# Side-chain substitutions in a nanobody against the copper chaperone CopZ

The site on the Dyadobacter copper chaperone CopZ posed a problem of mixed chemistry. Acidic, basic and neutral polar groups lay among hydrophobic side chains on a helix, a strand and several loops, and a binder had to cover them without leaving buried polar groups unpaired.

Target sequence: MQTQFQENKHVLVFKTNLHHRDMKKIEPVLNAETKIIRWNVDLTDIDNVLRIESNVPHTDHVIQILNSEGFICEELID

Starting nanobody sequence: QVQLQESGGGLVQAGGSLRLSCAASGSTSGINVMGWYRQAPGKEREFVAGINRGGGTSYADSVKGRFTISRDNDTVYLQMNSLKPEDTAVYYCAAKEYIGSGTGDVIIYWGQGTQVTVSS

Predicted complex (target, then binder):
Amino acid sequence: MQTQFQENKHVLVFKTNLHHRDMKKIEPVLNAETKIIRWNVDLTDIDNVLRIESNVPHTDHVIQILNSEGFICEELID
Amino acid sequence: QVQLQESGGGLVQAGGSLRLSCAASGSTSGINVMGWYRQAPGKEREFVAGINRGGGTSYADSVKGRFTISRDNDTVYLQMNSLKPEDTAVYYCAAKEYIGSGTGDVIIYWGQGTQVTVSS
Repeated sequence: MQTQFQENKHVLVFKTNLHHRDMKKIEPVLNAETKIIRWNVDLTDIDNVLRIESNVPHTDHVIQILNSEGFICEELID
Repeated sequence: QVQLQESGGGLVQAGGSLRLSCAASGSTSGINVMGWYRQAPGKEREFVAGINRGGGTSYADSVKGRFTISRDNDTVYLQMNSLKPEDTAVYYCAAKEYIGSGTGDVIIYWGQGTQVTVSS
């Protein structure tokens, strides 16, 4: 049972060096993160773009998560 | 399918305390992150606090130090201390179920909400 309503969320976008084989490594860490609503990775993009819908506007926690798993992660500036 | 039942809302004087509860039932094995959001009249629903099965927590800046989220299996609690009139809102429990392997796709379940009113 789901209700639809407006919520305050932030879209954060990062370039990474993720590959398909890395998904099993990052999935449990991202899925446990309480500040993240949902995520996806576009591996067809040359920048291997990680997209985060977040409860908070800050990017540092996402960068630290990926860096701690050994990945490059930096915010994509519009 | 997951159902969420909130309880514990009510009217309280500023400076007072309330404890909200949210019991999840149904097929809960896929639920890791649960949390609380709130919505005041005329405003967007905003994040309050979240907790995962491992005990990791996060809080909105506006409630940090005053609210504590905790969890006992599939029941989540929000201890609200030092309440202010600006905390007046409907509080919603939320639970996240990841449905895709390696994709970050989710279903978000919501409770019906419980009213918290803080009088000055």

All structures and outcomes reflect a structure prediction model's assessment, not laboratory measurement. Each design was compared with the parent sequence, the best obtained up to that point. Numbering is sequential along each chain, and residues belong to the nanobody unless assigned to the target.

## 1. Thr103 to Ile

Thr103, in the CDR3 loop, only grazed target Trp39. With Ile in its place, predicted binding weakened, and the parent was kept. Ile103 made only marginal contacts, while hydrogen bonds from Gly104 and Lys96 to the backbone of target Trp39 and Ile37, respectively, disappeared. The larger side chain may have disturbed the loop's alignment with the target strand.

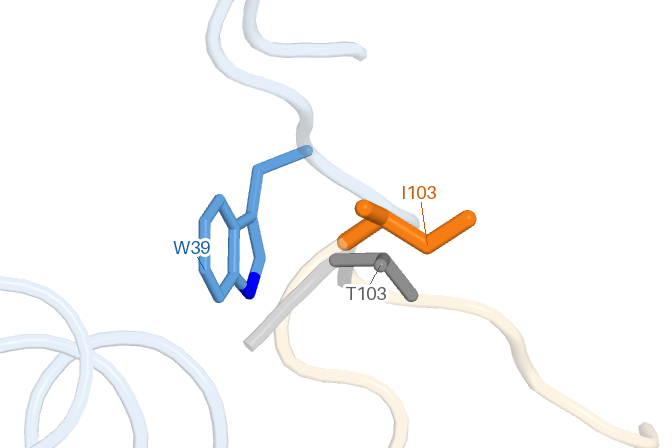
Thr103 to Ile beside target Trp39, with the old side chain gray, the new one orange and target residues blue. Here and below, any dashes link polar atoms that lie close in one sampled model; the text follows the consensus of the predictions, so the two can differ.

## 2. Val106 to Thr

Val106 in CDR3 rested against target Arg38. According to the prediction, Thr made the binder no better or worse at holding the target, so Val stayed. Thr106 kept that contact and hydrogen-bonded to the backbone of target Ile37, while Lys96 traded its bond there for one to target Glu33. Similar shape and redistributed hydrogen bonds probably left little net change.

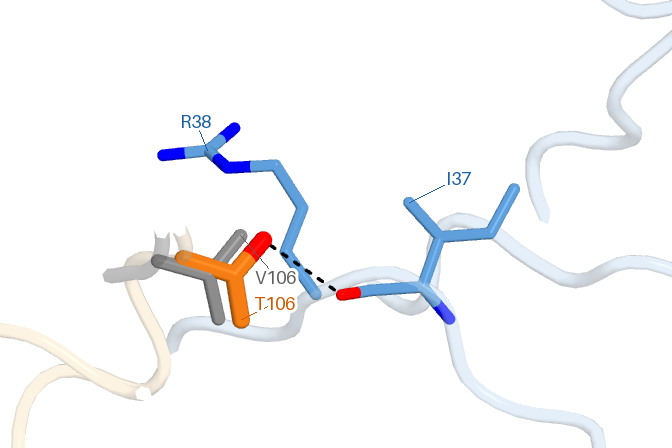
Val106 to Thr near target Ile37 and Arg38.

## 3. Gly104 to Ala

Gly104 in CDR3 formed a backbone-to-backbone hydrogen bond with target Trp39. Relative to the parent, Ala seemed to strongly disfavor the modelled complex and was discarded. The variant could not be placed reliably on the target. Pairing with the strand may have required a close approach or backbone angles that only glycine readily allows.

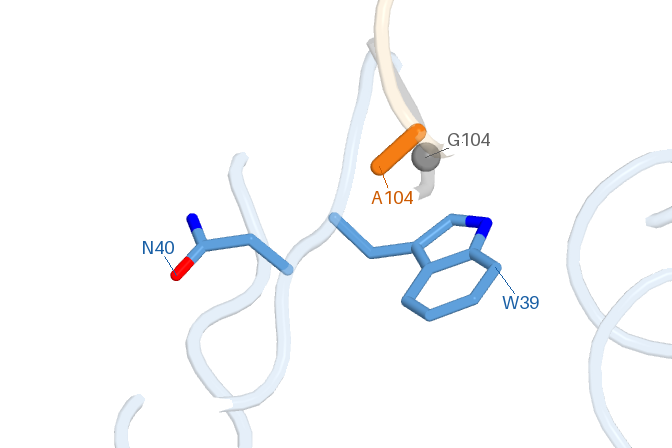
Gly104 to Ala near target Trp39 and Asn40.

## 4. Tyr109 to Val

Tyr109, at the end of CDR3, had no persistent target contact. With Val, predicted binding held steady, and the parent was retained. Val109 also stayed clear of the target, which likely explained the tolerance. The hydrogen bond from Lys96 to target Ile37 vanished without evident cost.

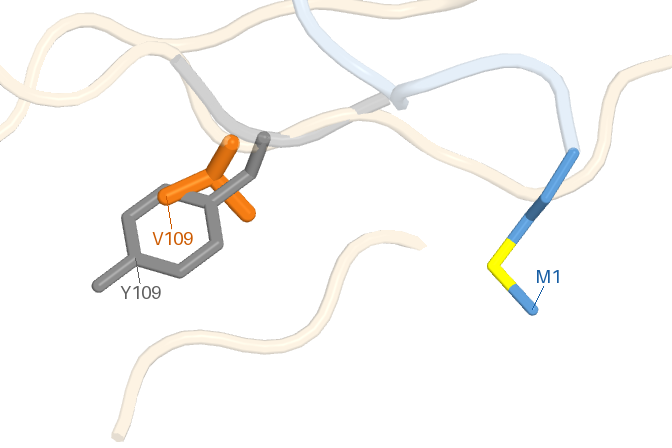
Tyr109 to Val, shown with target Met1.

## 5. Tyr98 to Asn

Tyr98 in CDR3 lay against Asn31 of the target helix. According to the prediction, Asn made the binder far better at holding the target, and this design became the parent. Asn98 touched the same residue, so the contacts did not explain the gain. A compact amide may have suited this polar spot better than a bulky ring.

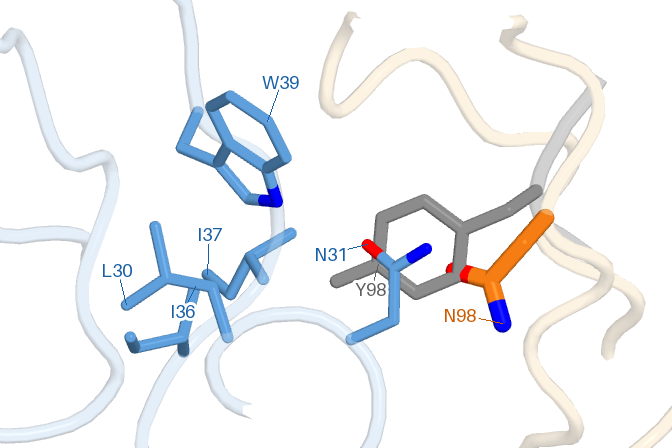
Tyr98 to Asn near target Asn31, Ile36 and Trp39.

## 6. Asn32 to Lys, Gly56 to Thr and Gly100 to Leu

Asn32 (CDR1) lightly touched target Asn31 and Ala32, Gly56 (CDR2) skimmed target Thr34, and Gly100 (CDR3) brushed target Glu27. Together the substitutions seemed to strongly disfavor complex formation in the model, and none was kept. Lys32 and Thr56 remained peripheral, Leu100 had no lasting contact, and Lys96 lost its bond to target Ile37. Replacing the glycines may have strained the loops, but no single cause was isolated.

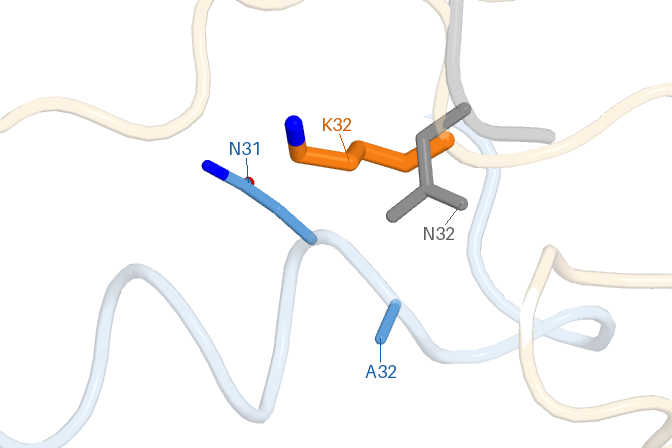
Asn32 to Lys near target Asn31 and Ala32.

## 7. Asn32 to Leu, Thr57 to Ser and Ile108 to Lys

All three original residues made slight contacts: Asn32 with target Asn31 and Ala32, Thr57 (CDR2) with target Thr34, and Ile108 (CDR3) with target Ile37 and Arg38. With these substitutions, predicted binding weakened sharply, and the parent stood. No dependable binding geometry emerged. Asn32 had been replaced in this and the previous design, hinting at a role in loop shape, though it was never changed alone.

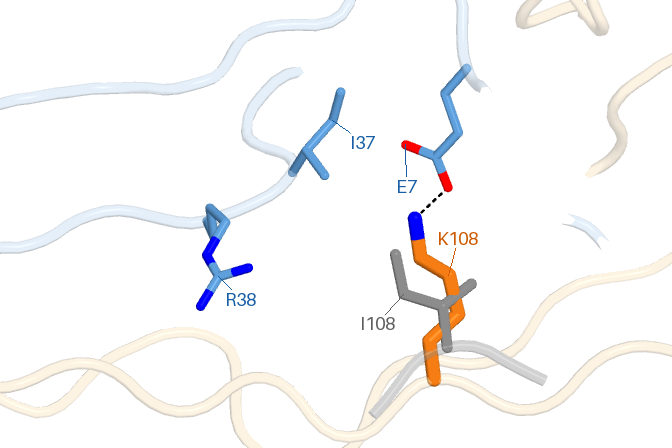
Ile108 to Lys near target Glu7, Ile37 and Arg38.

## 8. Val33 to Ile, Lys96 to Phe and Asn98 to Tyr

Val33 (CDR1) contacted target Ala32 and Thr34, Lys96 hydrogen-bonded to the backbone of target Ile36 and Ile37, and Asn98 met target Asn31. According to the prediction, the combination made the binder much worse at holding the target, and it was dropped. Its placement was uncertain. Phe lacks the amine that Lys offered to the target backbone, and restoring Tyr98 undid an earlier gain, so both plausibly contributed.

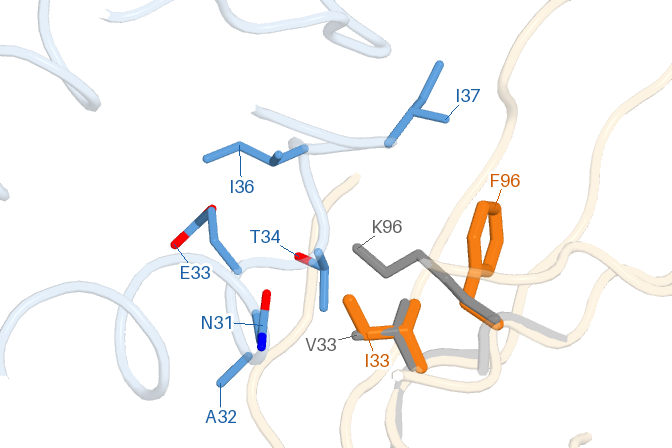
Val33 to Ile and Lys96 to Phe, laid onto the parent's pose near target Ala32, Thr34, Ile36 and Ile37.

## 9. Val33 to Ile, Asn98 to Tyr and Val106 to Pro

Val33 adjoined target Ala32 and Thr34, Asn98 target Asn31, and Val106 target Arg38. Relative to the parent, these substitutions seemed to weigh heavily against the predicted complex and were not adopted. Each new residue kept the same partners, and Asp105 gained a salt bridge with target Arg38. Given design 5, the return of Tyr98 could have accounted for much of the loss.

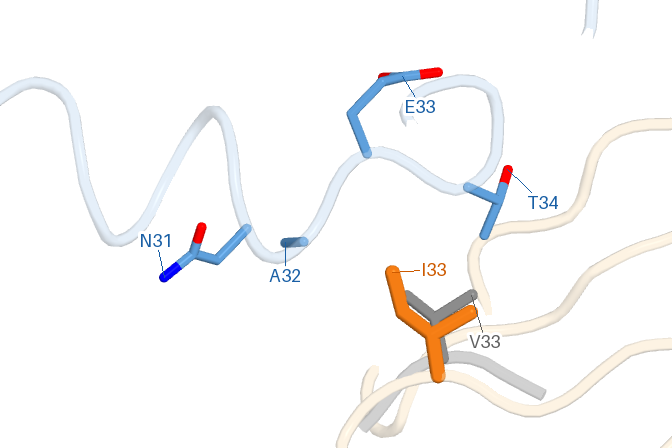
Val33 to Ile near target Ala32 and Thr34.

## 10. Gly50 to Thr, Ile51 to Thr and Thr103 to Ser

Gly50 and Ile51 in CDR2 only skirted target Thr34, and Thr103 was in slight contact with target Glu27, Asn31 and Trp39. With all three replaced, predicted binding improved, giving a new parent. Thr50 settled against target Thr34 and hydrogen-bonded to its backbone, while Thr51 and Ser103 stayed marginal. Ser58 gained a hydrogen bond to target Lys35 and took over from Val33 in nestling against target Thr34. A closer polar fit around CDR2 was a plausible cause, although no substitution was tested separately.

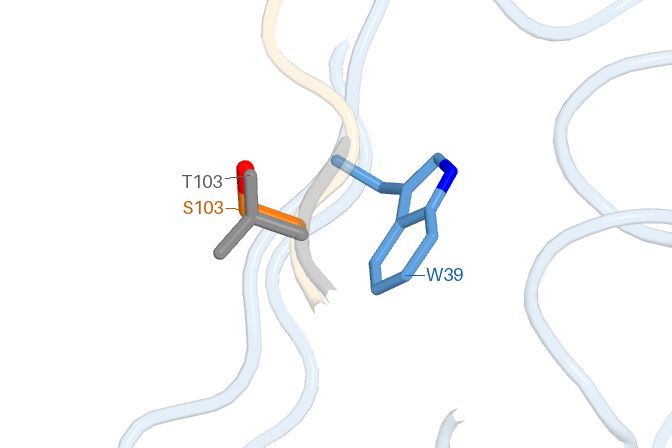
Thr103 to Ser beside target Trp39.

## 11. Ile108 to Arg

Ile108 had only glancing contact with target Ile37 and Arg38. According to the prediction, Arg made the binder better at holding the target, and it was carried forward. Arg108 formed a salt bridge with target Glu7 and lay along target Ile37, while framework Glu44 gained contacts with target Glu7 and Asn8. These gains apparently outweighed repulsion from nearby target Arg38. Lys in design 7 had been accompanied by other substitutions, so whether charge alone sufficed remained open.

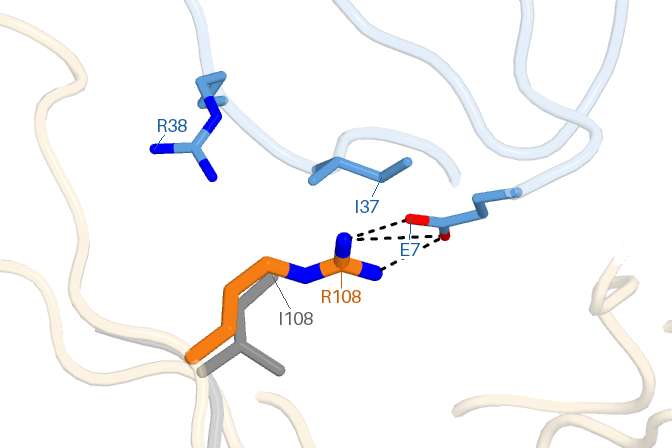
Ile108 to Arg among target Glu7, Ile37 and Arg38.

## 12. Ser101 to Pro

Ser101 in CDR3 brushed target Glu27. Relative to the parent, Pro seemed to leave predicted complex formation unaffected, and Ser was retained. Pro101 was equally peripheral, and the loop apparently accommodated its rigid ring. The salt bridge from Asp105 to target Arg38 reappeared without a net benefit.

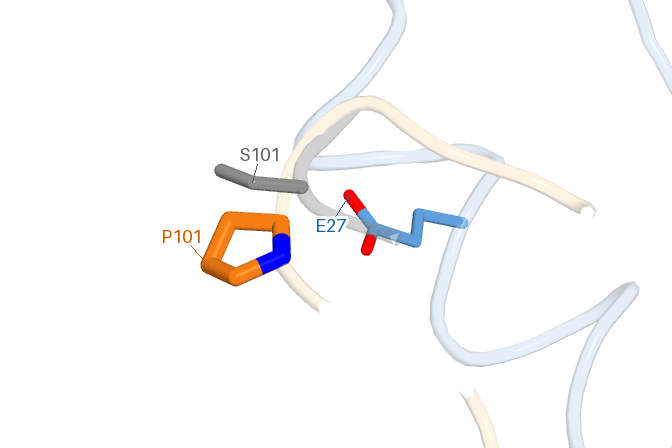
Ser101 to Pro near target Glu27.

## 13. Val33 to Ser, Asn52 to Pro and Gly100 to Arg

Val33 touched target Ala32, Asn52 (CDR2) hydrogen-bonded to that residue's backbone and contacted target Thr34, and Gly100 grazed target Glu27. With these substitutions, predicted binding fell steeply, and the parent was unchanged. The model found no convincing arrangement of the complex. Pro cannot donate the hydrogen bond that Asn supplied, but losing the Val33 contact or Gly100 flexibility might also have mattered.

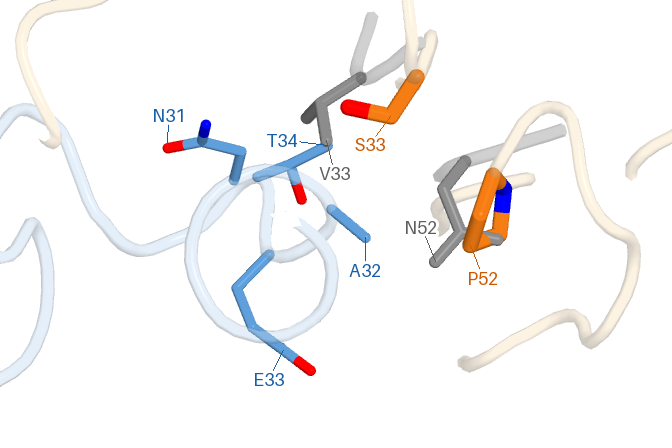
Val33 to Ser and Asn52 to Pro near target Ala32 and Thr34.

## 14. Gly102 to Phe

The backbone of Gly102 in CDR3 hydrogen-bonded to target Glu27. According to the prediction, Phe left the binder about equally able to hold the target, so Gly remained. The hydrogen bond gave way to ring contacts with target Met23 and Lys24, probably an even exchange of polar for nonpolar interaction.

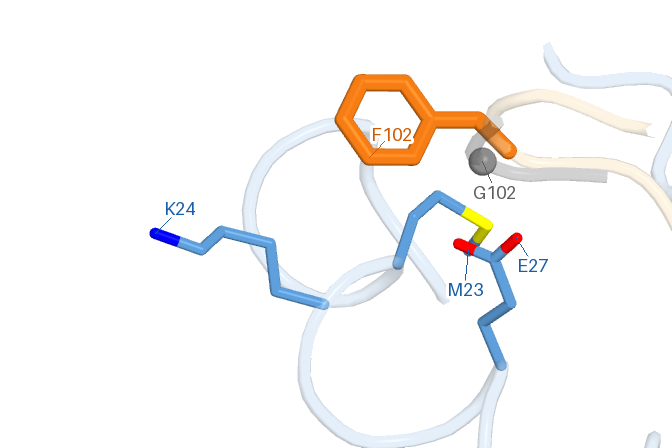
Gly102 to Phe near target Met23, Lys24 and Glu27.

## 15. Arg108 to Tyr

Arg108 paired with target Glu7 and lay against target Ile37, close to target Arg38. Relative to the parent, Tyr seemed to disfavor the computed complex and was rejected. Tyr108 contacted target Phe5 and Ile37 and hydrogen-bonded to the latter's backbone. This evidently did not offset the lost salt bridge and the reduced contact of framework Glu44 and Arg45 with target Gln6 and Asn8.

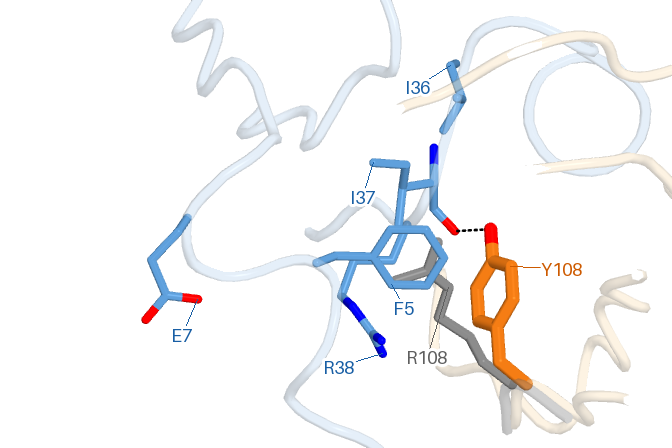
Arg108 to Tyr near target Phe5, Glu7, Ile37 and Arg38.

## 16. Arg108 to Phe

The parent's Arg108 again linked target Glu7 and Ile37. With Phe, predicted binding weakened greatly, and Arg was kept. The ring touched target Phe5 and Ile37 but formed no polar interaction, and Glu44 and Arg45 lost contacts with target Asn8. The smaller penalty for Tyr suggested that its hydroxyl had partly compensated for the missing salt bridge.

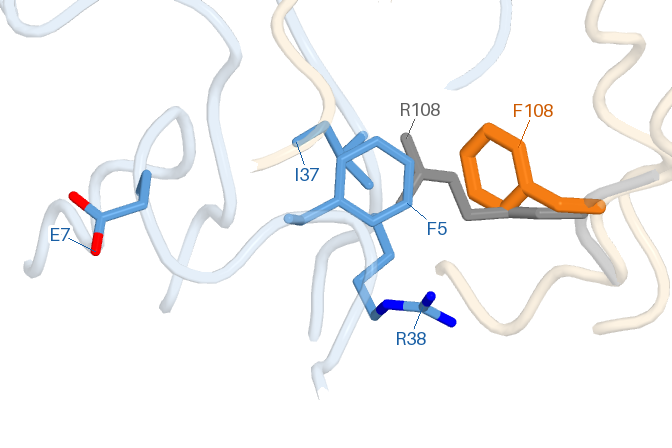
Arg108 to Phe near target Phe5, Glu7, Ile37 and Arg38.

## 17. Asn32 to Asp, Lys96 to Tyr and Ser103 to Arg

Asn32 skimmed target Asn31 and Ala32, Lys96 bonded to the backbone of target Ile36 and Ile37, and Ser103 lightly touched target Glu27, Asn31 and Trp39. According to the prediction, these substitutions made the binder far worse at holding the target, and they were discarded. No trustworthy complex was obtained. An aromatic residue at 96 and added bulk at 103 echoed designs 8 and 1, but their effects could not be separated from that of Asp32.

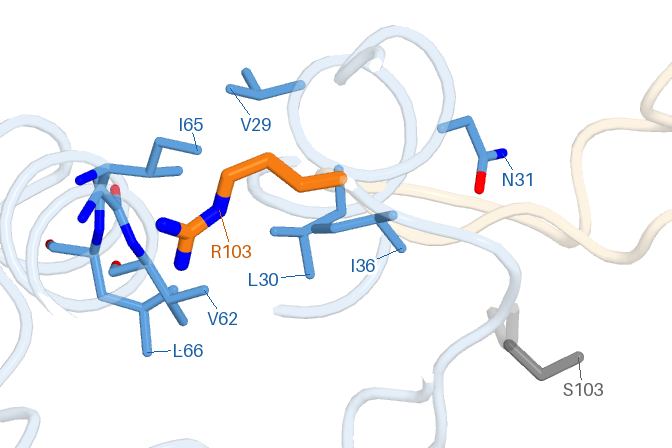
Ser103 to Arg, laid onto the parent's pose near target Leu30, Asn31 and Ile36.

## 18. Ser58 to Tyr

Ser58 in CDR2 hydrogen-bonded to target Thr34 and Lys35. Relative to the parent, Tyr seemed to disfavor complex formation in the prediction, and Ser stayed. Tyr58 lay against target Lys35 and Val56 without those bonds, and framework Phe47 lost contact with target Val56. The ring probably held its hydroxyl too far out to replace that of Ser.

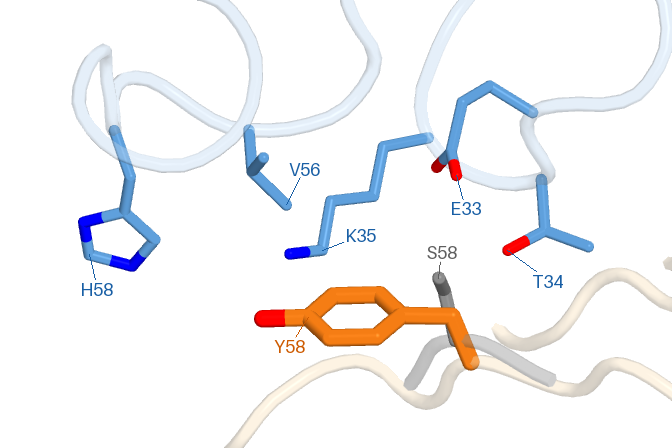
Ser58 to Tyr near target Thr34, Lys35 and Val56.

## The final design and the target's preferences

The best sequence was design 11, which carried Gly50 to Thr, Ile51 to Thr, Tyr98 to Asn, Thr103 to Ser and Ile108 to Arg. Its interface was confidently modelled, and its predicted binding far exceeded that of the starting nanobody.

Final sequence: QVQLQESGGGLVQAGGSLRLSCAASGSTSGINVMGWYRQAPGKEREFVATTNRGGGTSYADSVKGRFTISRDNDTVYLQMNSLKPEDTAVYYCAAKENIGSGSGDVIRYWGQGTQVTVSS

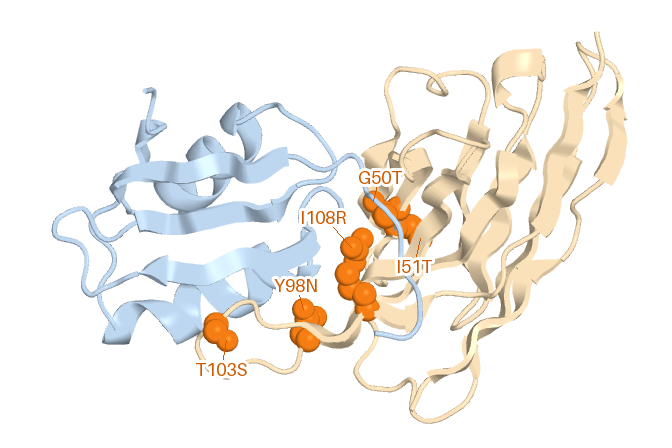
The final complex, with the target pale blue, the binder pale orange and side chains that differ from the start as orange spheres.

The predictions favored compact polar residues against the target's helix and adjoining loop: Asn98 beside target Asn31, Ser58 at target Thr34 and Lys35 and, on less direct evidence, Thr50 and Asn52 bonded to the nearby backbone. Along the target strand they favored Gly104 opposite Trp39, a small residue at 103 and Arg108 reaching target Glu7. Lys96 also bonded to the target backbone, although it was replaced only in combinations. Framework Tyr37, Glu44, Arg45, Phe47 and Trp110, never varied, covered the target loops around Phe5 and Asn55.

Positions 101, 102, 106 and 109 tolerated the single substitutions tried. The predictions argued against even a methyl group at 104, against the aromatic residues tried at 58, 98 and 108 and, more tentatively, against replacing Asn32, Asn52, Lys96 or Gly100. Well-placed polar groups were generally favored over added hydrophobic bulk.